Mutating a minibinder against Naegleria profilin

The surface this binder covered on Naegleria profilin was formed mainly by the target's first and last helices, with a tryptophan from a neighbouring strand alongside. It offered exposed aromatic rings, edged by polar and charged groups. The binder was a helical protein of 70 residues. Every structure and every effect on binding described here was computed by a predictive model, not measured.

Target sequence: MATLPWTQWVQGALLAPSAASGVEAVLLIGKDGAMWGLAGNWNVSPTEAQSLAALLKGWTEQSAPISPTFAGSKFMGIRCDGTEFVCNGPNKTAAVGVVCPKTVVVAMGKLEQARTISAAIGKAVSAVNEYL

Starting binder: NELTEEKKEKAEKELEAFFGSGMDETYINNMKKAIDALADMSDEEVEELKKTLPDPEKSQVKMIRDVLNQ

In silico complex, binder last:
């Protein structure tokens, strides 16, 4: 499979500067479930990307936390606010997701670093917000 | 011409900044080719190109074109 069109962005903006943030893997999908980018040796499948998009259809701050599957592992939702969601994964991992106008950015790392992962997503997205 | 080349060099630097350190050389070269092609297109030609592209590529074309036009 050729490199997805936005993989270099997720690699350069989120994964490469990860020493301070704790980001270990990144997924970028469209709200229609299409994969835009994937980095960090994270084997998220197209089916898992489509399932995430389906879970987020009509999602608001009033919705229950979502529990998506990434790379064959179920992540259990712990909070959401209509723009961001946080899920606990196996082995004290977390997935933090941010919903953009056309896409969703998901970064995975250690649960204890979920807040710095969230901040890293916000910083990276702010530079290219109108294209995501 | 020299103005067009200055816009291309500026666009390359700004797009490299969005992508951070450790850029893939193949991706850099493809980005330079996209900048070259888009710099020479009219607005109408860009819109026709976008109609042929999936959403991820449409967003990249918009980003490059916006940077070229600033």
């Amino acid at each position: 499979m050729a490199t997805l069109p936005w993989t270099q962005w997720v690699q350069g903006a989120l994964l490469a500067p990860s020493a301070a943030s704790g980001v270990e893997a990144v997924l970028l999908i469209g709200k229609d479930g299409a994969m835009w980018g994937l980095a960090g040796n994270w084997n998220v499948s197209p089916t898992e990307a489509q399932s995430l998009a389906a879970l987020l259809k009509g999602w608001t701050e009033q919705s229950a936390p979502i529990s998506p599957t990434f790379a064959g592992s179920k992540f259990m939702g712990i909070r959401c606010d209509g723009t961001e969601f946080v899920c606990n994964g196996p082995n004290k991992t977390a997935a933090v997701g941010v919903v953009c106008p056309k896409t969703v950015v998901v970064a995975m790392g250690k649960l204890e670093q979920a807040r710095t992962i969230s901040a890293a997503i916000g910083k990276a997205v702010s530079a290219v917000n109108e294209y995501l | 011409n020299e103005l067009t080349e200055e816009k291309k060099e500026k666009a390359e630097k700004e797009l490299e900044a969005f992508f951070g350190s450790g850029m893939d050389e193949t991706y850099i070269n493809n980005m330079k080719k996209a900048i070259d092609a888009l710099a020479d297109m009219s607005d109408e030609e860009v819109e026709e190109l976008k109609k042929t592209l999936p959403d991820p590529e449409k967003s990249q074309v918009k980003m490059i074109r916006d940077v070229l036009n600033q």

At the start, binder F18 and F19 in helix 1 and Y27 in helix 2 covered target Q8, W9 and V128 between them. The binder's helix 4 ran across target P5, W6, W36 and Y131. Mutations are always in the binder, and each variant was compared with its parent, the best design up to that point.

Predicted binding after F19Y/N30Q/A37E was stronger. Y19 lay against target Q8 and W9 just as the phenylalanine had, keeping the ring and adding a hydroxyl. Positions 30 and 37, in helix 2, had no lasting contact before or after, and binder S59 lost touch with target W6 and Y131. The contacts did not explain the gain, but all three mutations were carried forward.

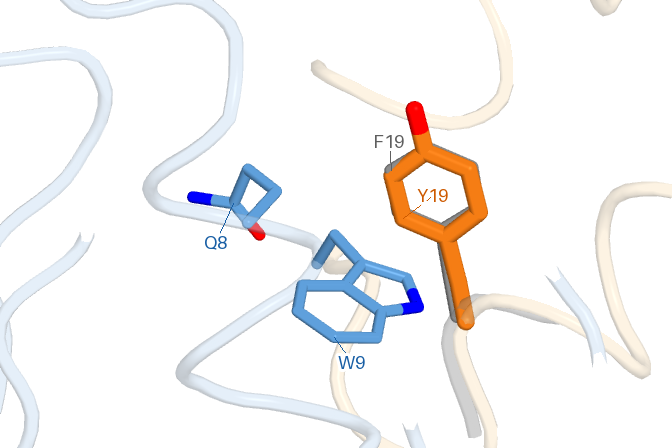
F19Y beside target Q8 and W9, with the old side chain in gray, the new one in orange and target residues in blue. Here and below, any dashes link polar atoms that lie close in one sampled model; the text counts only contacts that most of the models share.

The Y19P/G20F/M23L/Y27F variant's modelled grip on the target was far looser than before, with no reliable placement of the binder. In the parent, Y19 and Y27 leaned on target Q8, while loop residues G20 and M23 grazed target G12 and Q8. Proline removes both the ring and a backbone NH, and phenylalanine restricts a flexible glycine position, so either could have disturbed the end of helix 1. The parent stayed.

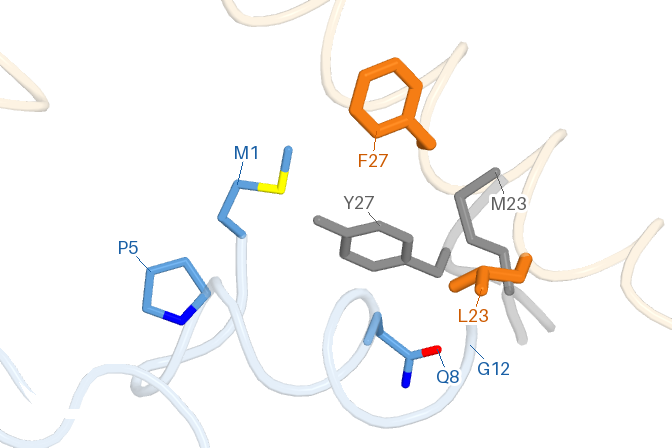
Y27F and M23L overlaid on the parent's pose, near target M1, P5, Q8 and G12.

For Y27F/Q60S, predicted affinity improved, and the binder shifted on the target. F27, in helix 2, now reached target L4 and P5 as well as Q8. In helix 4, Q60 had touched target P5 and hydrogen bonded to its backbone, and S60 did the same with L4 instead. Binder Y19 and Q30 also closed in on L4, with Q30 bonding to the backbone of target T3. In exchange, binder P56 and E57 left P5, and S59 lost its bond to target K102.

A less polar ring and a shorter side chain plausibly made room for the target's N-terminal tail and its hydrophobic leucine, though neither mutation could be credited alone. This became the parent.

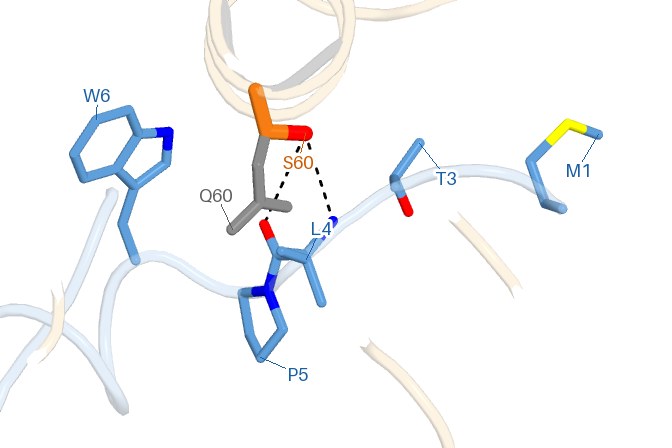
Q60S with target M1, T3, L4, P5 and W6.

Variant S60N/M63F behaved in the model as a severely compromised binder, with no dependable pose, and was dropped. S60 had bonded to the backbone of target L4, and M63 had rested against target W6 and Y131. Both helix 4 replacements were larger, and a rigid phenyl ring may fit those aromatics less easily than flexible methionine.

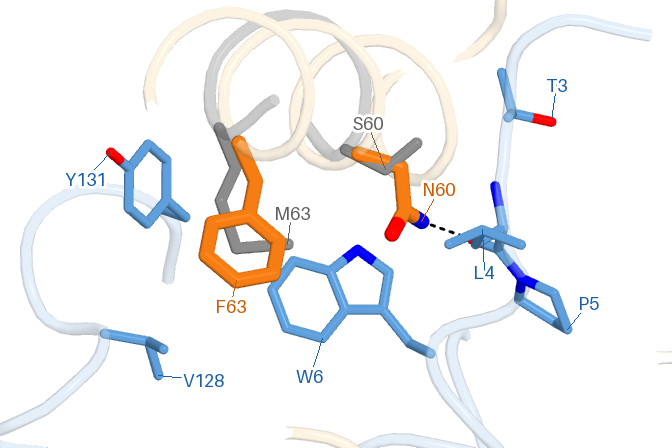
S60N and M63F with target T3, L4, P5, W6, V128 and Y131.

Computed binding after F18V/S21K was about the same. F18 had contacted target A127 and V128 and made a backbone hydrogen bond to W9, whereas the short valine only brushed W9, A13 and V128. In the loop, K21 lacked the main-chain bond that S21 made with target G12. These losses cost surprisingly little, for no evident reason, and the parent was retained.

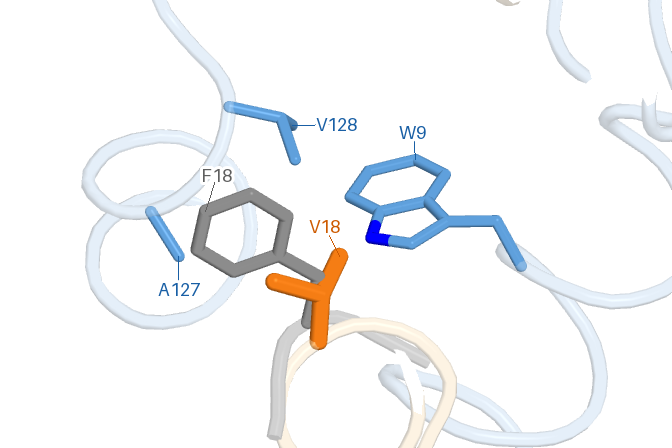
F18V with target W9, A127 and V128.

The L15T/F18L/Y19E/E57D variant's predicted hold was much looser, and the model could not settle on a pose. Binder L15 had skimmed target L4, F18 had met A127 and V128, and E57 had touched T3. Y19E was the most drastic change, putting a charge where a ring had covered target L4, Q8 and W9. That made it a likely but unproven cause, and nothing was kept.

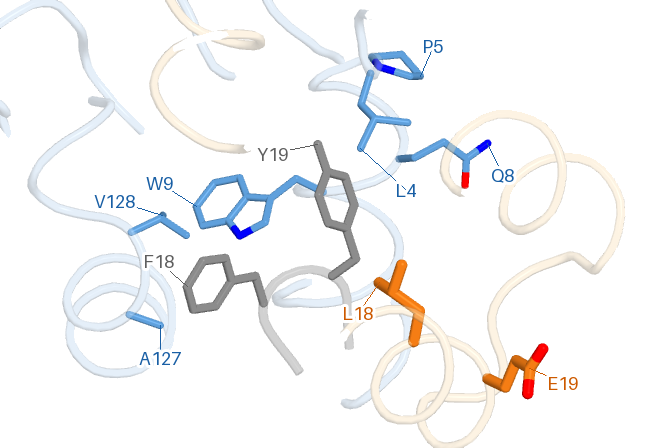
Y19E and F18L overlaid on the parent's pose, with target L4, P5, Q8, W9, A127 and V128.

With A34G/E37I/L49H/P56A, computed affinity was badly compromised. G34 retained little of the alanine's contact with target A2, and I37 still touched A2 but could not make the glutamate's hydrogen bond to its backbone. H49, like the leucine, only grazed A2. A56 preserved the proline's contacts with target W6 and W36, while binder F18 lost target A127. Weaker anchoring of the tail, along with a helix-destabilizing glycine, may have been responsible. The parent stood.

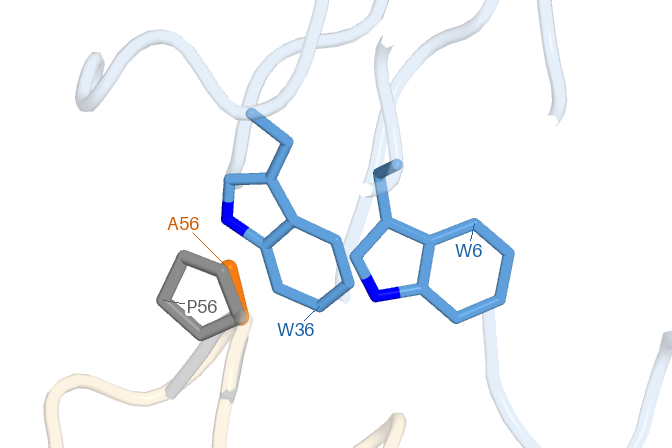
P56A with target W6 and W36.

Variant Q30V/K62I was predicted to bind about as well as the parent. V30 gave up the glutamine's bond to the backbone of target T3 and most of its contact with L4. In helix 4, I62 lay against target Y131 as the lysine had, suggesting that the ring mainly needed a hydrocarbon neighbour. Binder Y19 gained a bond to the backbone of target P5, perhaps offsetting the loss. Neither mutation was adopted.

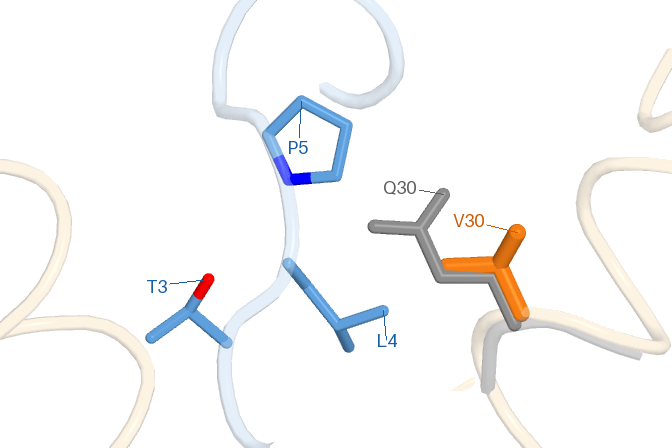
Q30V with target T3, L4 and P5.

Modelled binding after G20H/L53Y was far weaker, and no credible complex emerged. Both positions were in binder loops, G20 just within reach of target G12 and L53 against target T3. An aromatic ring could have crowded either spot, or the first loop may have needed glycine's flexibility. The variant was discarded.

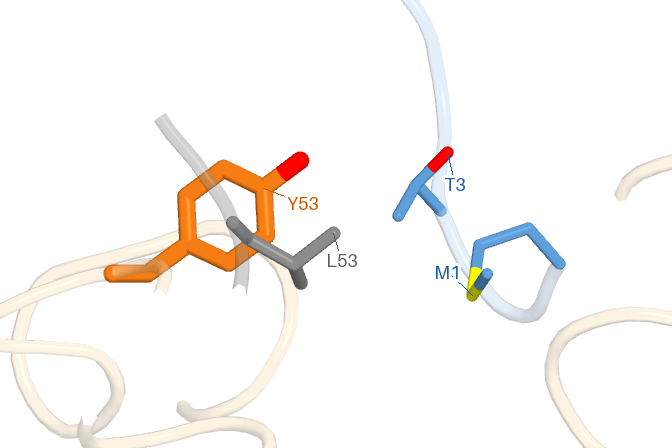
L53Y overlaid on the parent's pose, with target M1 and T3.

The E57M/S60N variant's predicted grip was looser than before. M57 touched target T3 as the glutamate had, and N60 kept the serine's bond to the backbone of target L4 while also pressing on T3. However, binder L53 lost target T3 and F18 lost A127. The larger asparagine may have nudged the tail out of position, so added contact need not mean a better fit. The parent remained.

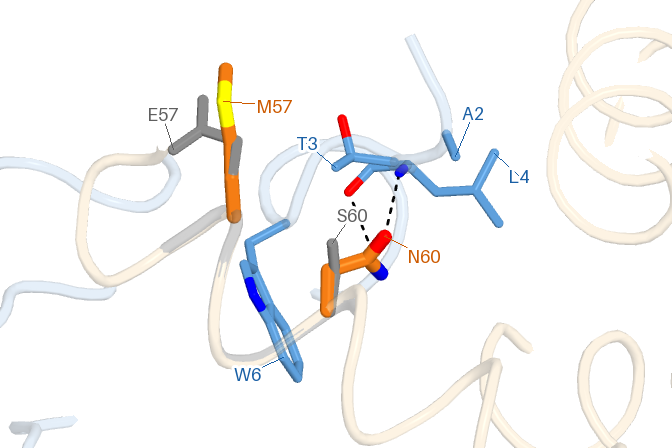
S60N and E57M with target A2, T3, L4 and W6.

For F18L/V61A, predicted affinity fell sharply and the pose became uncertain. F18 had contacted target A127 and V128, while V61 in helix 4 only skirted target A2 and T3. Since valine had been tolerated at 18, suspicion fell more on V61A, which might have removed support within the binder. The pair was set aside.

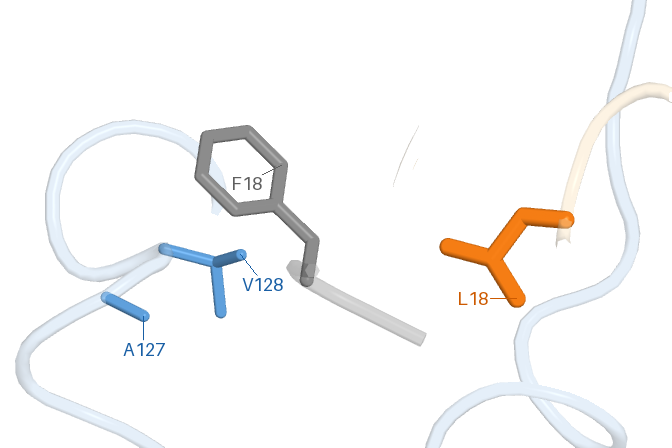
F18L overlaid on the parent's pose, with target A127 and V128.

Variant L15I/V61K was modelled as a much poorer binder, without a trustworthy pose, and was also left behind. L15 had only light contact with target L4, as V61 had with A2 and T3, so lost contacts explained little. Extra branching near the backbone at 15, or a charge at 61, may have upset the binder's own packing next to the tail.

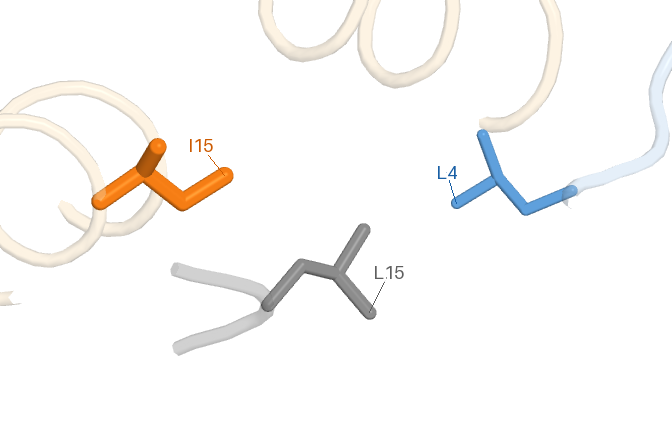
L15I overlaid on the parent's pose, with target L4.

Predicted binding after Y19I/E37L/L49F/M63Q was far weaker, with no convincing placement. The variant removed the ring that covered target L4, Q8 and W9, and the carboxylate that bonded to the backbone of A2. It also enlarged residue 49 near A2 and put a polar amide where methionine had met target W6 and Y131. Any of these could have mattered, and the parent was unchanged.

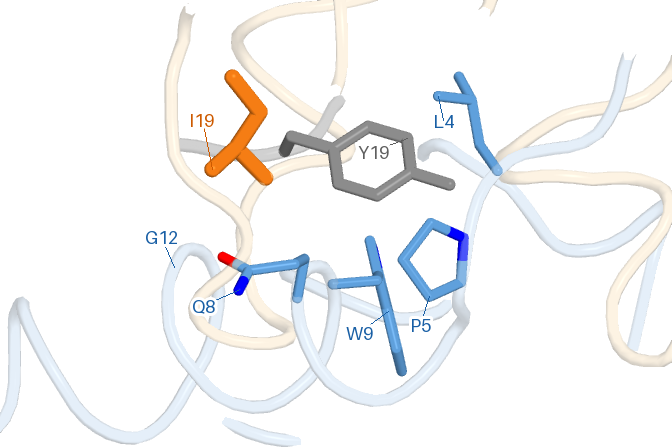
Y19I overlaid on the parent's pose, with target L4, P5, Q8, W9 and G12.

The F18L/L49Y variant's computed grip was tighter than before. L18 reproduced the phenylalanine's contacts with target A127, V128 and W9, so that patch evidently did not need a ring. In helix 3, L49 had hardly reached target A2, but Y49 sat against it and hydrogen bonded to its backbone, while binder E37 lost its own bond there. Tyrosine's reach and polar tip offered the likelier explanation, though it was not tested alone. Both mutations entered the parent.

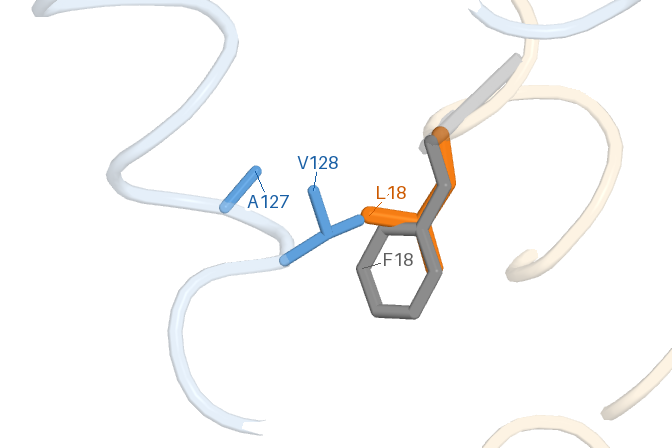
F18L with target A127 and V128.

With Y49K/L53N, modelled affinity was heavily compromised. K49 lost the tyrosine's hold on target A2 and touched M1 instead. N53 lost the leucine's contact with target T3 and only brushed M1. Binder E37 regained its bond to the A2 backbone, but that apparently could not replace the nonpolar surface around the tail. The parent kept Y49 and L53.

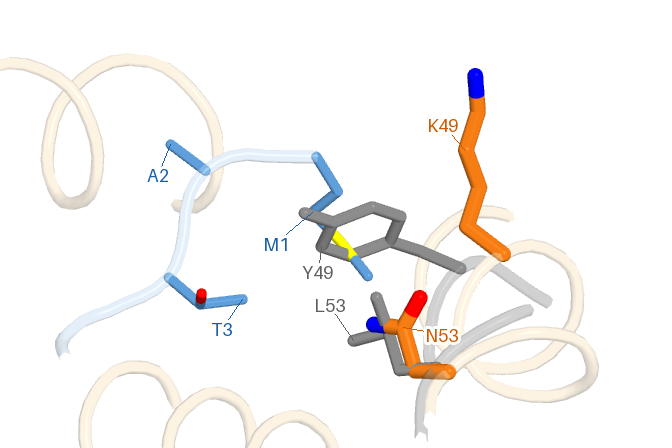
Y49K and L53N with target M1, A2 and T3.

Variant Y19F/Q30K/S60N behaved as a far weaker binder in the prediction and was not kept. F19 still covered target L4, Q8 and W9, and binder S21 gained a main-chain bond with target G12. K30 touched target L4 but lost the bond to the T3 backbone. N60 held its bond to L4 and again pressed on T3, while binder L53 again lost T3. That repetition suggested crowding by asparagine, although the other mutations may have added to the drop.

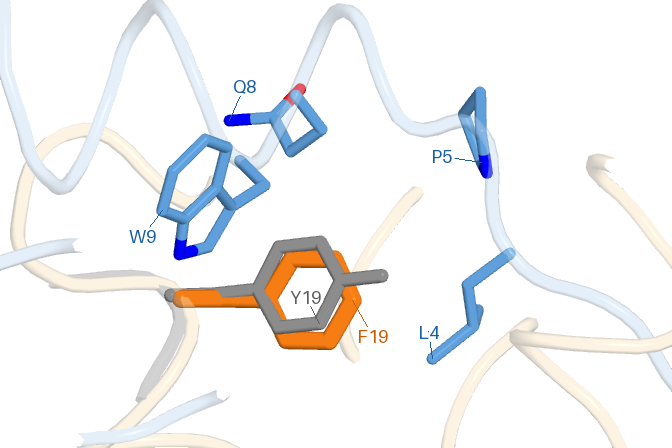
Y19F with target L4, P5, Q8 and W9.

Computed binding after E14T/S21E/T26S/D55E was stronger. D55, in helix 4, had sat near target D32, a like charge, whereas the longer E55 formed a salt bridge with target K102. E21 made a main-chain bond with target G12 where the serine had only grazed G12 and A16, and binder I64 gained contact with target T3. Positions 14 and 26 made no persistent contact before or after. Trading repulsion for attraction was a plausible source of the gain, and all four mutations were carried forward.

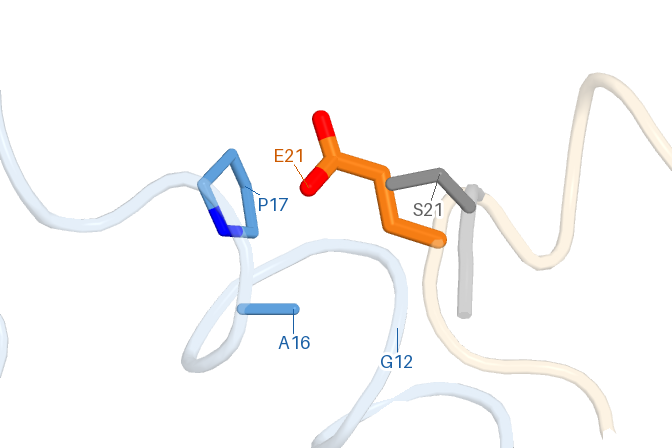
S21E with target G12, A16 and P17.

The D24S/S59A variant's predicted grip was no tighter or looser than before. Loop position 24 had no regular contact with either side chain. A59 lost the serine's hydrogen bond to the backbone of target Y131, but touched W6 as well as W36. The E21 bond to G12, the E55 salt bridge and the I64 contact with T3 also disappeared, suggesting that none was indispensable. The parent stayed.

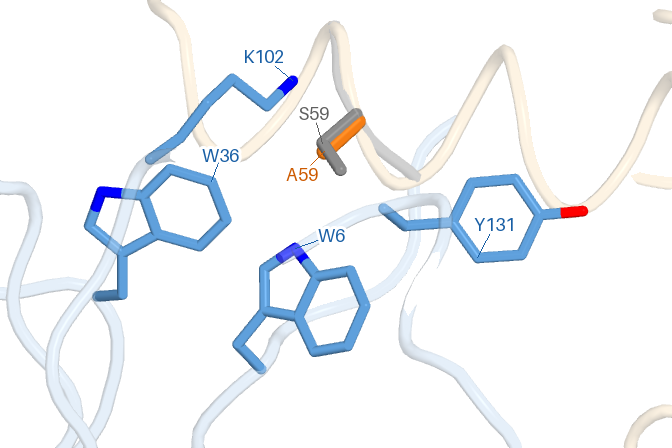
S59A with target W6, W36, K102 and Y131.

The best design overall was the E14T/S21E/T26S/D55E variant, which also carried F18L, F19Y, Y27F, N30Q, A37E, L49Y and Q60S. It was predicted to bind far better than the starting design, with a confidently modelled interface.

Final binder: NELTEEKKEKAEKTLEALYGEGMDESFINQMKKAIDELADMSDEEVEEYKKTLPEPEKSSVKMIRDVLNQ

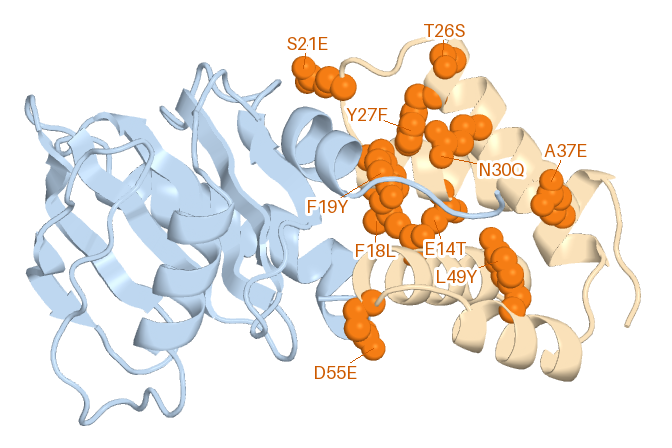
The whole final complex, with the target in pale blue, the binder in pale orange and side chains that differ from the start as orange spheres.

The predictions favored a binder that enclosed the target's N-terminal tail. Target L4 was surrounded by binder Y19, F27, M31 and I64, T3 by L53 and E57, and A2 by A34, E37, L38 and Y49. The tail's backbone took hydrogen bonds from binder Y49, S60 and the more dispensable Q30. The preferred side chains were aromatic at 19 and 27, tyrosine at 49, leucine at 53 and a small serine at 60.

Beyond the tail, the model favored a hydrophobic residue at binder position 18 against target A127 and V128, a small one at 59 beside W36, methionine at 63 against W6 and Y131, and glutamate at 55 within reach of K102. Its results argued against losing the ring at 19, enlarging 20 or 60, and replacing L15, L53, V61 or M63. Those warnings all came from combined mutations, so they mark likely risks rather than individually established causes.